The target is a BLUF domain-containing protein from Xenophilus. Its site is a mostly helical surface with adjoining loops, where exposed leucines lie among positively charged arginines.

Target sequence: MSIKTVLYVSRAQRHRAPRHLQALIPLARAANERERITAVLMFDGRNYTHLLEGPAKAVDATMARIAMDPRHTRMRVLFEQARTTRSYVGFPLSYLHDDTRQALTTELVDGHRALSGEQVKALFPAWCSEEPAAAPY

The starting design is a helical minibinder of 82 residues: GIFDVDGMTLKEMKKFLKEEKKIVLAMKKAGEVDPKIVDELLTMINVMIDFLEDVEPDDDEDEVDAQFNFYVMLYEDILALL

Predicted structure:
């Protein structure tokens, strides 16, 4: 089974900017655990940046649900790679709020650039790629 | 799905969610269902209630319906785990 890594950016829906997002994080984390997805989601006051990694079928299904989510628009996939092992994200879901990224992510949402794997890793703190300890005893 | 939200007023939606919450709390008390799934259901119900309470009179009705229907879909996905 292949491991797919996807990064997308999107514009947060201004009217419904992530007022309830933090309450939903535990639910999304639990769903990712069930599907063996690891992910990081970042909000910068205007845009979402989301990196997902896991079994290709599960990642594809998750991306389809995300595409239907009315909490954002202008979704752009900037990186997509299939591999045999995980390389990018070690947690079921980490959520970051980092306003310093807004100018860059706005250009990515409005532009047509793809990113290299090194550029993808540079978007997030290094600890996001660290694998957590094995399942609880 | 569990809800037919088309044509429902905001008041009717809130009433359905409060009744659904009572049912899920009864499931929790009975202890016959995975407590983690019950807690996910309760969390989603509370998110939906809070969303409806934040709706303003000048909000776009179609946007409100779309967001609520998306939350209902998420709730139904959790419910299917039972």
């Amino acid at each position: 089974m292949s491991i797919k890594t996807v990064l997308y950016v999107s514009r947060a829906q201004r009217h419904r900017a992530p007022r309830h997002l933090q309450a939903l994080i535990p639910l999304a984390r639990a769903a990712n655990e069930r599907e063996r997805i690891t992910a990081v989601l970042m909000f910068d006051g205007r845009n979402y940046t989301h990196l997902l990694e896991g079994p290709a079928k599960a990642v594809d299904a998750t991306m389809a649900r995300i595409a239907m989510d009315p909490r954002h628009t202008r979704m752009r996939v900037l990186f997509e790679q299939a591999r045999t092992t995980r390389s990018y994200v070690g947690f079921p879901l980490s959520y970051l709020h980092d306003d310093t990224r807004q100018a860059l992510t706005t250009e990515l949402v409005d532009g047509h650039r793809a990113l290299s794997g090194e550029q993808v890793k540079a978007l997030f703190p290094a600890w996001c790629s660290e694998e957590p300890a094995a399942a609880p005893y | 799905g569990i809800f037919d939200v088309d044509g429902m007023t905001l008041k009717e939606m809130k009433k359905f969610l409060k009744e659904e919450k009572k049912i899920v709390l009864a499931m929790k008390k009975a202890g016959e269902v995975d407590p983690k799934i019950v807690d996910e259901l309760l969390t989603m119900i509370n998110v939906m209630i809070d969303f409806l309470e934040d709706v303003e009179p000048d909000d776009d009705e179609d946007e409100v319906d779309a967001q609520f229907n998306f939350y209902v879909m998420l709730y139904e996905d959790i419910l299917a785990l039972l």

None of these binders has been made or assayed, and all structures and binding effects are computed. Edits always refer to the binder, which meets the target mainly through helices 2 and 3.

The first step combines D6S, in a loop with no steady target contact, and V47I, where the helix 2 valine rests on target L24. As a variant of the starting design, this is a stronger predicted binder, and it becomes the running best. I47 reaches target A23 as well as L24, and binder Q67 picks up target P70. The extra methyl group plausibly fills the hydrophobic patch better, though the two edits are not separated.

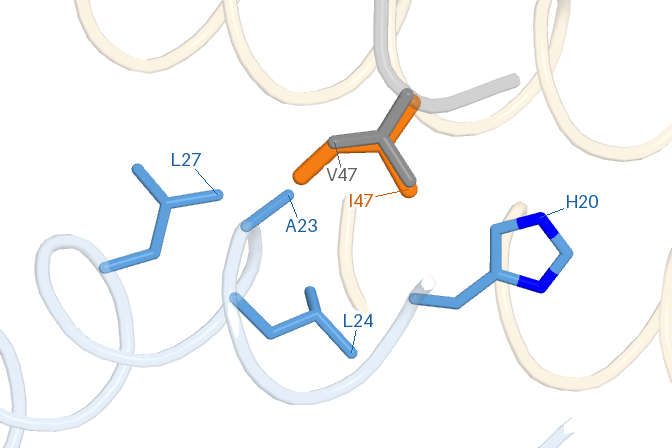
V47I beside target H20, A23, L24 and L27, with the old side chain gray, the new one orange and target residues blue. Each close-up shows one of several predicted models, with close polar atoms joined by dashes; the discussion ignores those that don't recur across predictions.

Next, I47M replaces the isoleucine lying against target A23 and L24. Predicted binding deteriorates sharply versus the running best. Methionine keeps both partners and adds target H20, but binder I78 loses target L27. A longer, more flexible chain may unsettle the neighboring packing despite its wider reach.

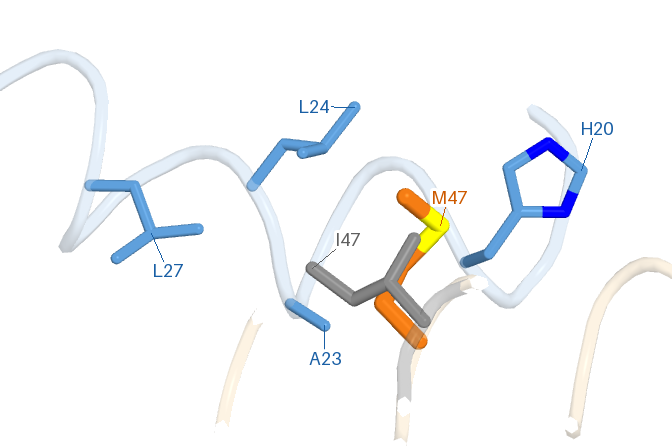
I47M with target H20, A23, L24 and L27.

F51I and L81F change the residues lying against target R16 and R34, respectively. For modelled binding, the pair is strongly detrimental. The binder cannot be placed reliably, so there are no new contacts to read. Isoleucine may be a poor substitute for a flat ring against arginine.

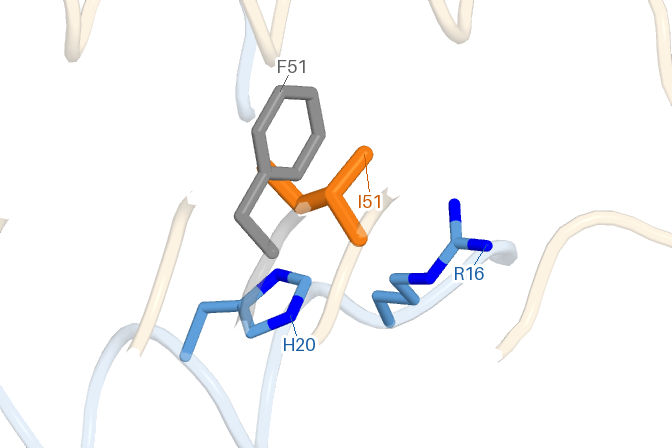
F51I with target R16 and H20.

E40L alters a glutamate that touches target L27 and forms a salt bridge with target R34, while L81P alters the leucine against that same arginine. Predicted binding worsens greatly, and the arrangement of the complex is uncertain. Leucine cannot form the salt bridge, and proline may distort the end of helix 3.

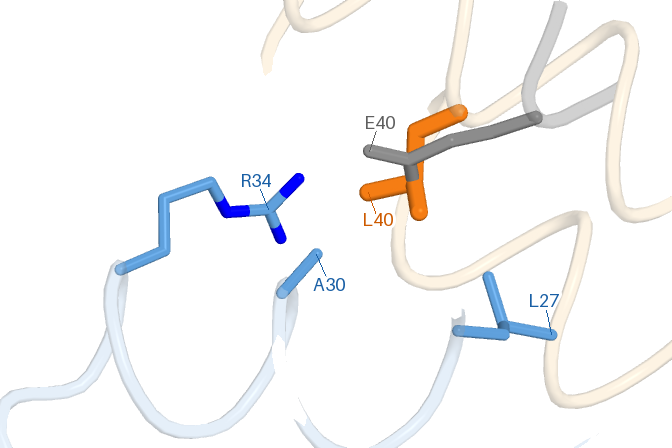
E40L with target L27, A30 and R34.

M44I changes a methionine spanning target L24 and L27, and D77R an aspartate grazing target R65. This variant is a much weaker predicted binder. I44 retains only L27, and R77 puts positive charge against R65. Binder D50 gains a salt bridge to target R19, but binder D54 loses its hydrogen bond to target H20 and binder M73 leaves target M68. Shorter reach and charge repulsion could both contribute.

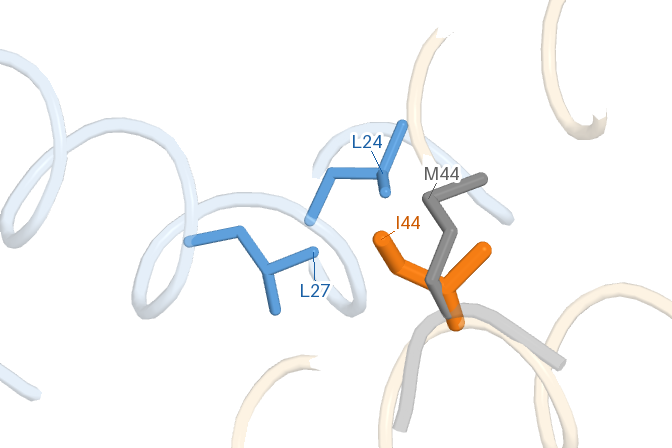
M44I with target L24 and L27.

E40F replaces the salt-bridge partner of target R34, together with L74I at a leucine that only brushes target L24. Computed binding falls far below the running best, with no dependable placement. The missing charge is a possible cause, as is a branched side chain fitting poorly in helix 3.

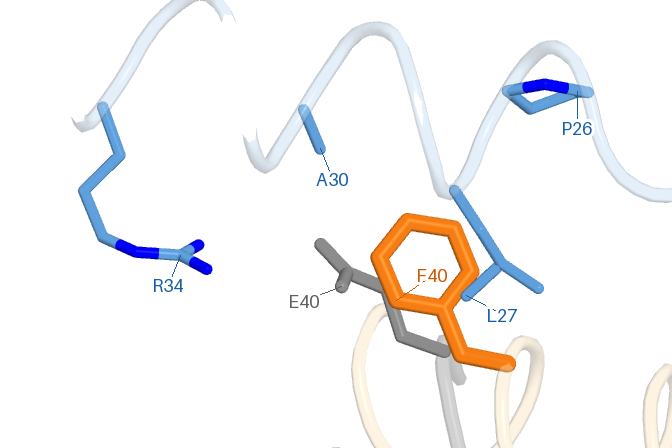
E40F with target P26, L27, A30 and R34.

I47R changes the contact with target A23 and L24, and V64D a valine at the fringe of target R16. The pair is predicted to be highly detrimental, and the binding geometry is unresolved. A long, charged arginine probably suits this hydrophobic patch poorly, although D64 may also be responsible.

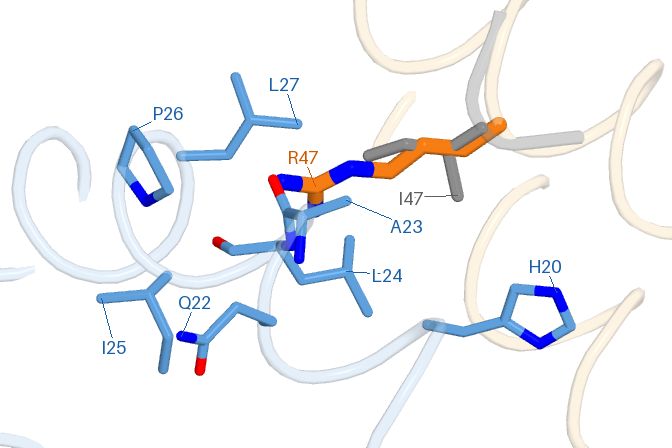
I47R, laid onto the earlier design's pose, with target residues including H20, A23, L24 and L27.

The following step pairs V64D with F51H, replacing the ring against target R16. Modelled binding worsens substantially. H51 sits on target H20 instead, and D64 finds no steady partner. Binder Y71 now touches and hydrogen-bonds to H20, while binder D54 loses its own bond there. The smaller, polar ring may disturb this corner, but the effect of V64D remains entangled with it.

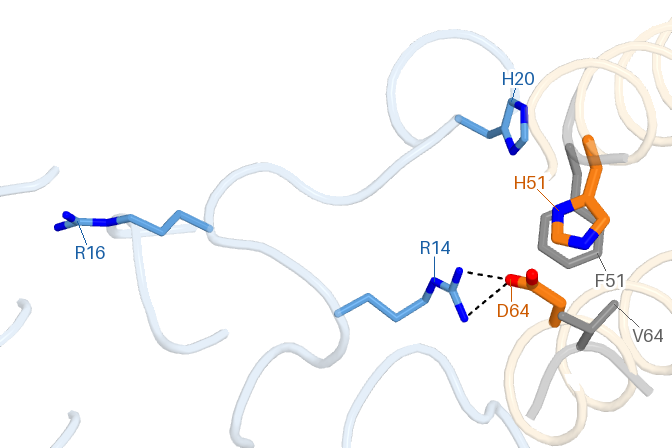
F51H and V64D with target R14, R16 and H20.

Q67E changes a helix 3 glutamine lying against target P70 and R71. The variant is a stronger predicted binder and is carried forward. E67 gives up P70, keeps R71, and both touches and forms a salt bridge with target R16. Binder A66 now meets P70, and binder Y71 meets R71. With side-chain size nearly unchanged, the likely benefit is a negative charge between arginines.

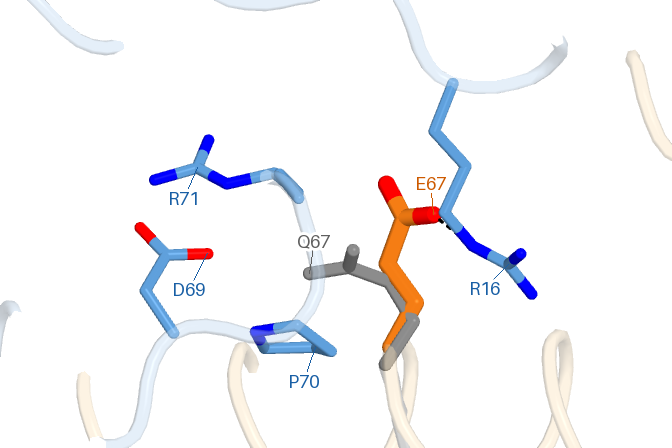
Q67E with target R16, D69, P70 and R71.

V33E, in a loop, and L52V, in helix 2, change residues without steady target contacts. Predicted binding improves over the running best, and both edits are kept. Neither new residue engages the target, so the contacts leave this gain unexplained.

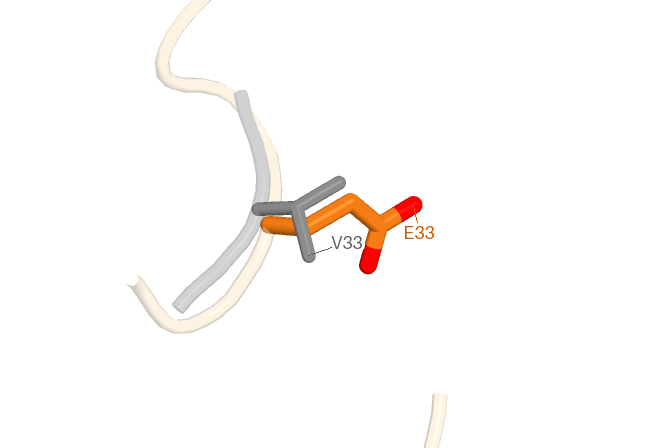
V33E, with no target residue close enough to be drawn.

D59T alters a loop aspartate now only skimming target R16, and Y71E the tyrosine against target R71. For computed binding, the combination is very detrimental. T59 has no steady contact, while E71 makes a salt bridge with R71. Binder F51 and D54 lose their packing against target H20, and binder A66 leaves target P70. The new charge pair apparently cannot offset losing the aromatic ring, the loop charge, or both.

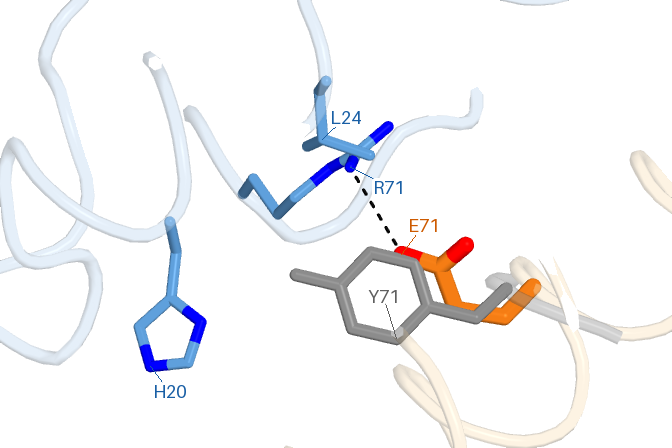
Y71E with target H20, L24 and R71.

T43M changes a threonine on target L27, and F70N a ring covering target M68, D69 and P70. Predicted binding worsens. M43 adds target P26, but N70 loses M68, as does binder M73, and the salt bridge from binder E67 to target R16 disappears. Asparagine is probably too small and polar to cover this surface, though neither edit is tried alone.

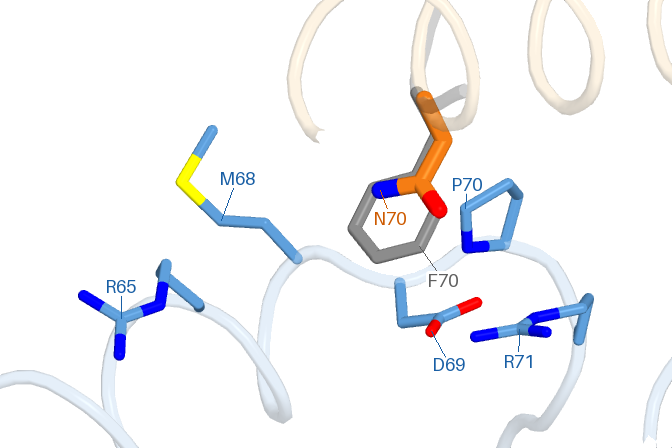
F70N with target R65, M68, D69, P70 and R71.

E40Q, on its own, changes the glutamate touching target L27 and R34. It gives a weaker predicted binder. Q40 still rests on L27, but a hydrogen bond to R34 replaces the salt bridge. Because the shape is so similar, this points to the charge itself as valuable.

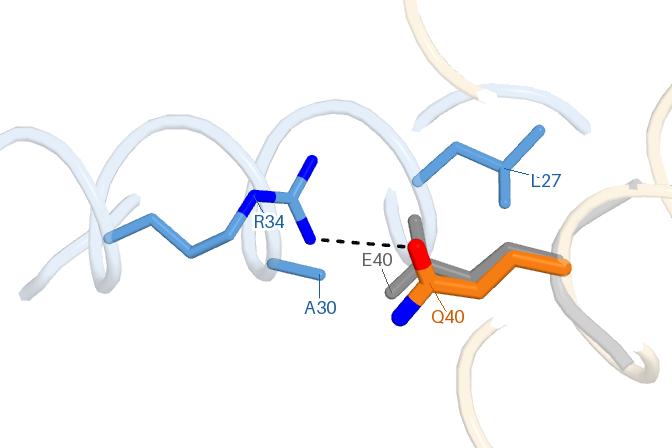
E40Q with target L27, A30 and R34.

L81F, also alone this time, replaces the leucine against target R34. Modelled binding deteriorates versus the running best. F81 keeps the same partner, so the contacts give no clear reason. The bulkier, rigid ring may fit less comfortably.

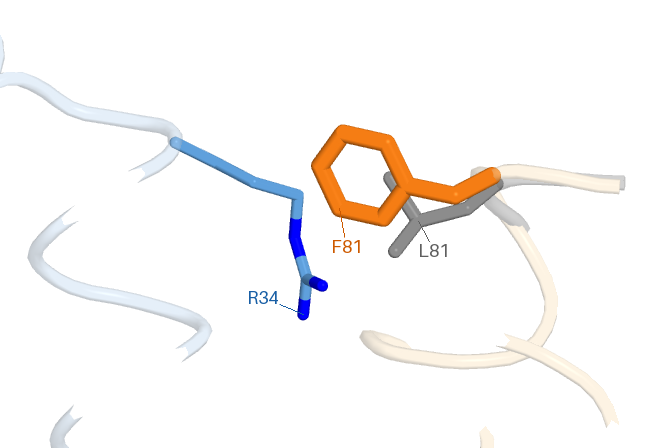
L81F with target R34.

E40K changes the glutamate paired with target R34, and I78L the isoleucine on target L27. For predicted binding, the pair is severely detrimental, leaving no trustworthy model of the complex. Lysine probably repels R34, while the effect of reshaping position 78 cannot be separated.

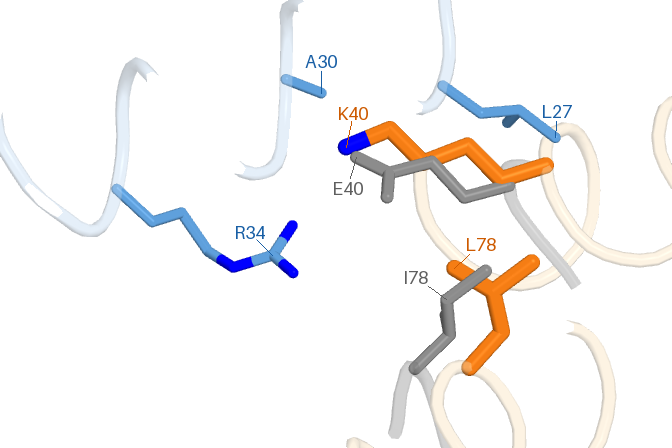
E40K with target L27, A30 and R34.

E40D and L81R change the glutamate and leucine that both meet target R34. Computed binding worsens markedly. D40 touches target L27 but makes no salt bridge, R81 brings like charge against R34, and binder I78 loses L27. Aspartate may be too short for the bridge, and repulsion from R81 could also break it.

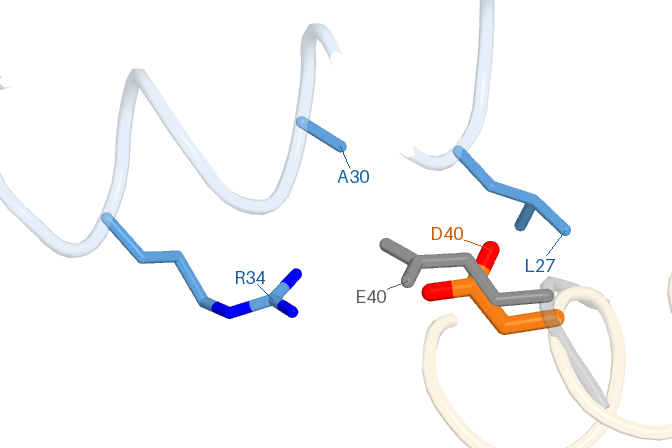
E40D with target L27, A30 and R34.

M44F changes the methionine across target L24 and L27, and A66L the alanine against target P70. This variant is a weaker predicted binder. F44 keeps both leucines, but L66 only grazes P70 and binder I78 loses L27. Either larger side chain may hold neighboring surfaces apart.

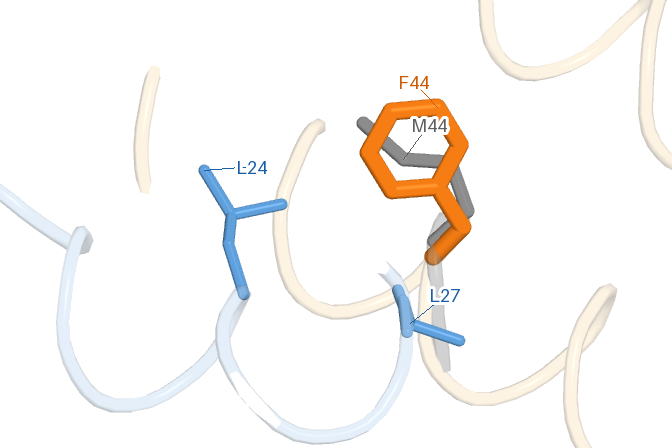
M44F with target L24 and L27.

The overall best design carries D6S, V33E, V47I, L52V and Q67E. Its modelled interface is confident, and its predicted binding is far better than that of the start.

Final sequence: GIFDVSGMTLKEMKKFLKEEKKIVLAMKKAGEEDPKIVDELLTMINIMIDFVEDVEPDDDEDEVDAEFNFYVMLYEDILALL

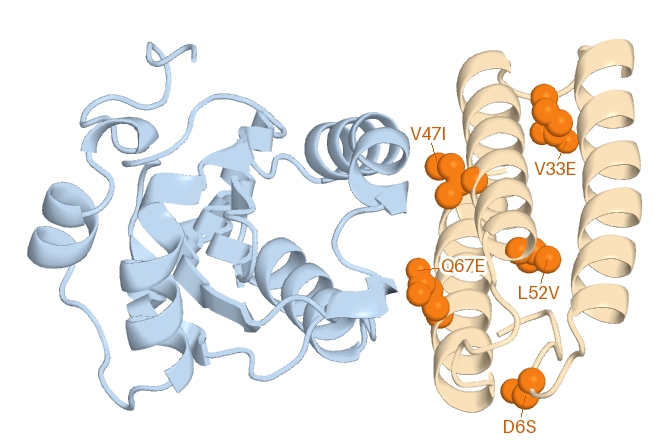
The final complex, target pale blue and binder pale orange, with side chains that differ from the start as orange spheres.

The predictions favor a hydrophobic center flanked by acidic residues. Over target A23, L24 and L27, the binder does best with T43, a flexible M44, a compact I47 and I78. Around the arginines, the predictions favor E40 for target R34, with aliphatic L81 alongside, and E67 for target R16, while binder D54 pairs with target R19 and hydrogen-bonds to H20. The preferred design keeps aromatic F51 against target R16 and H20, F70 over target M68 to P70, and Y71 against target R71, supported by small A66 and hydrophobic M73.

Single edits give the clearest evidence, favoring glutamate over glutamine at binder positions 40 and 67, isoleucine over methionine at 47, and leucine over phenylalanine at 81. Less certainly, the paired edits argue against placing positive charge beside the target's arginines, trading the binder's aromatic rings for polar side chains, or adding bulk where the surfaces already meet.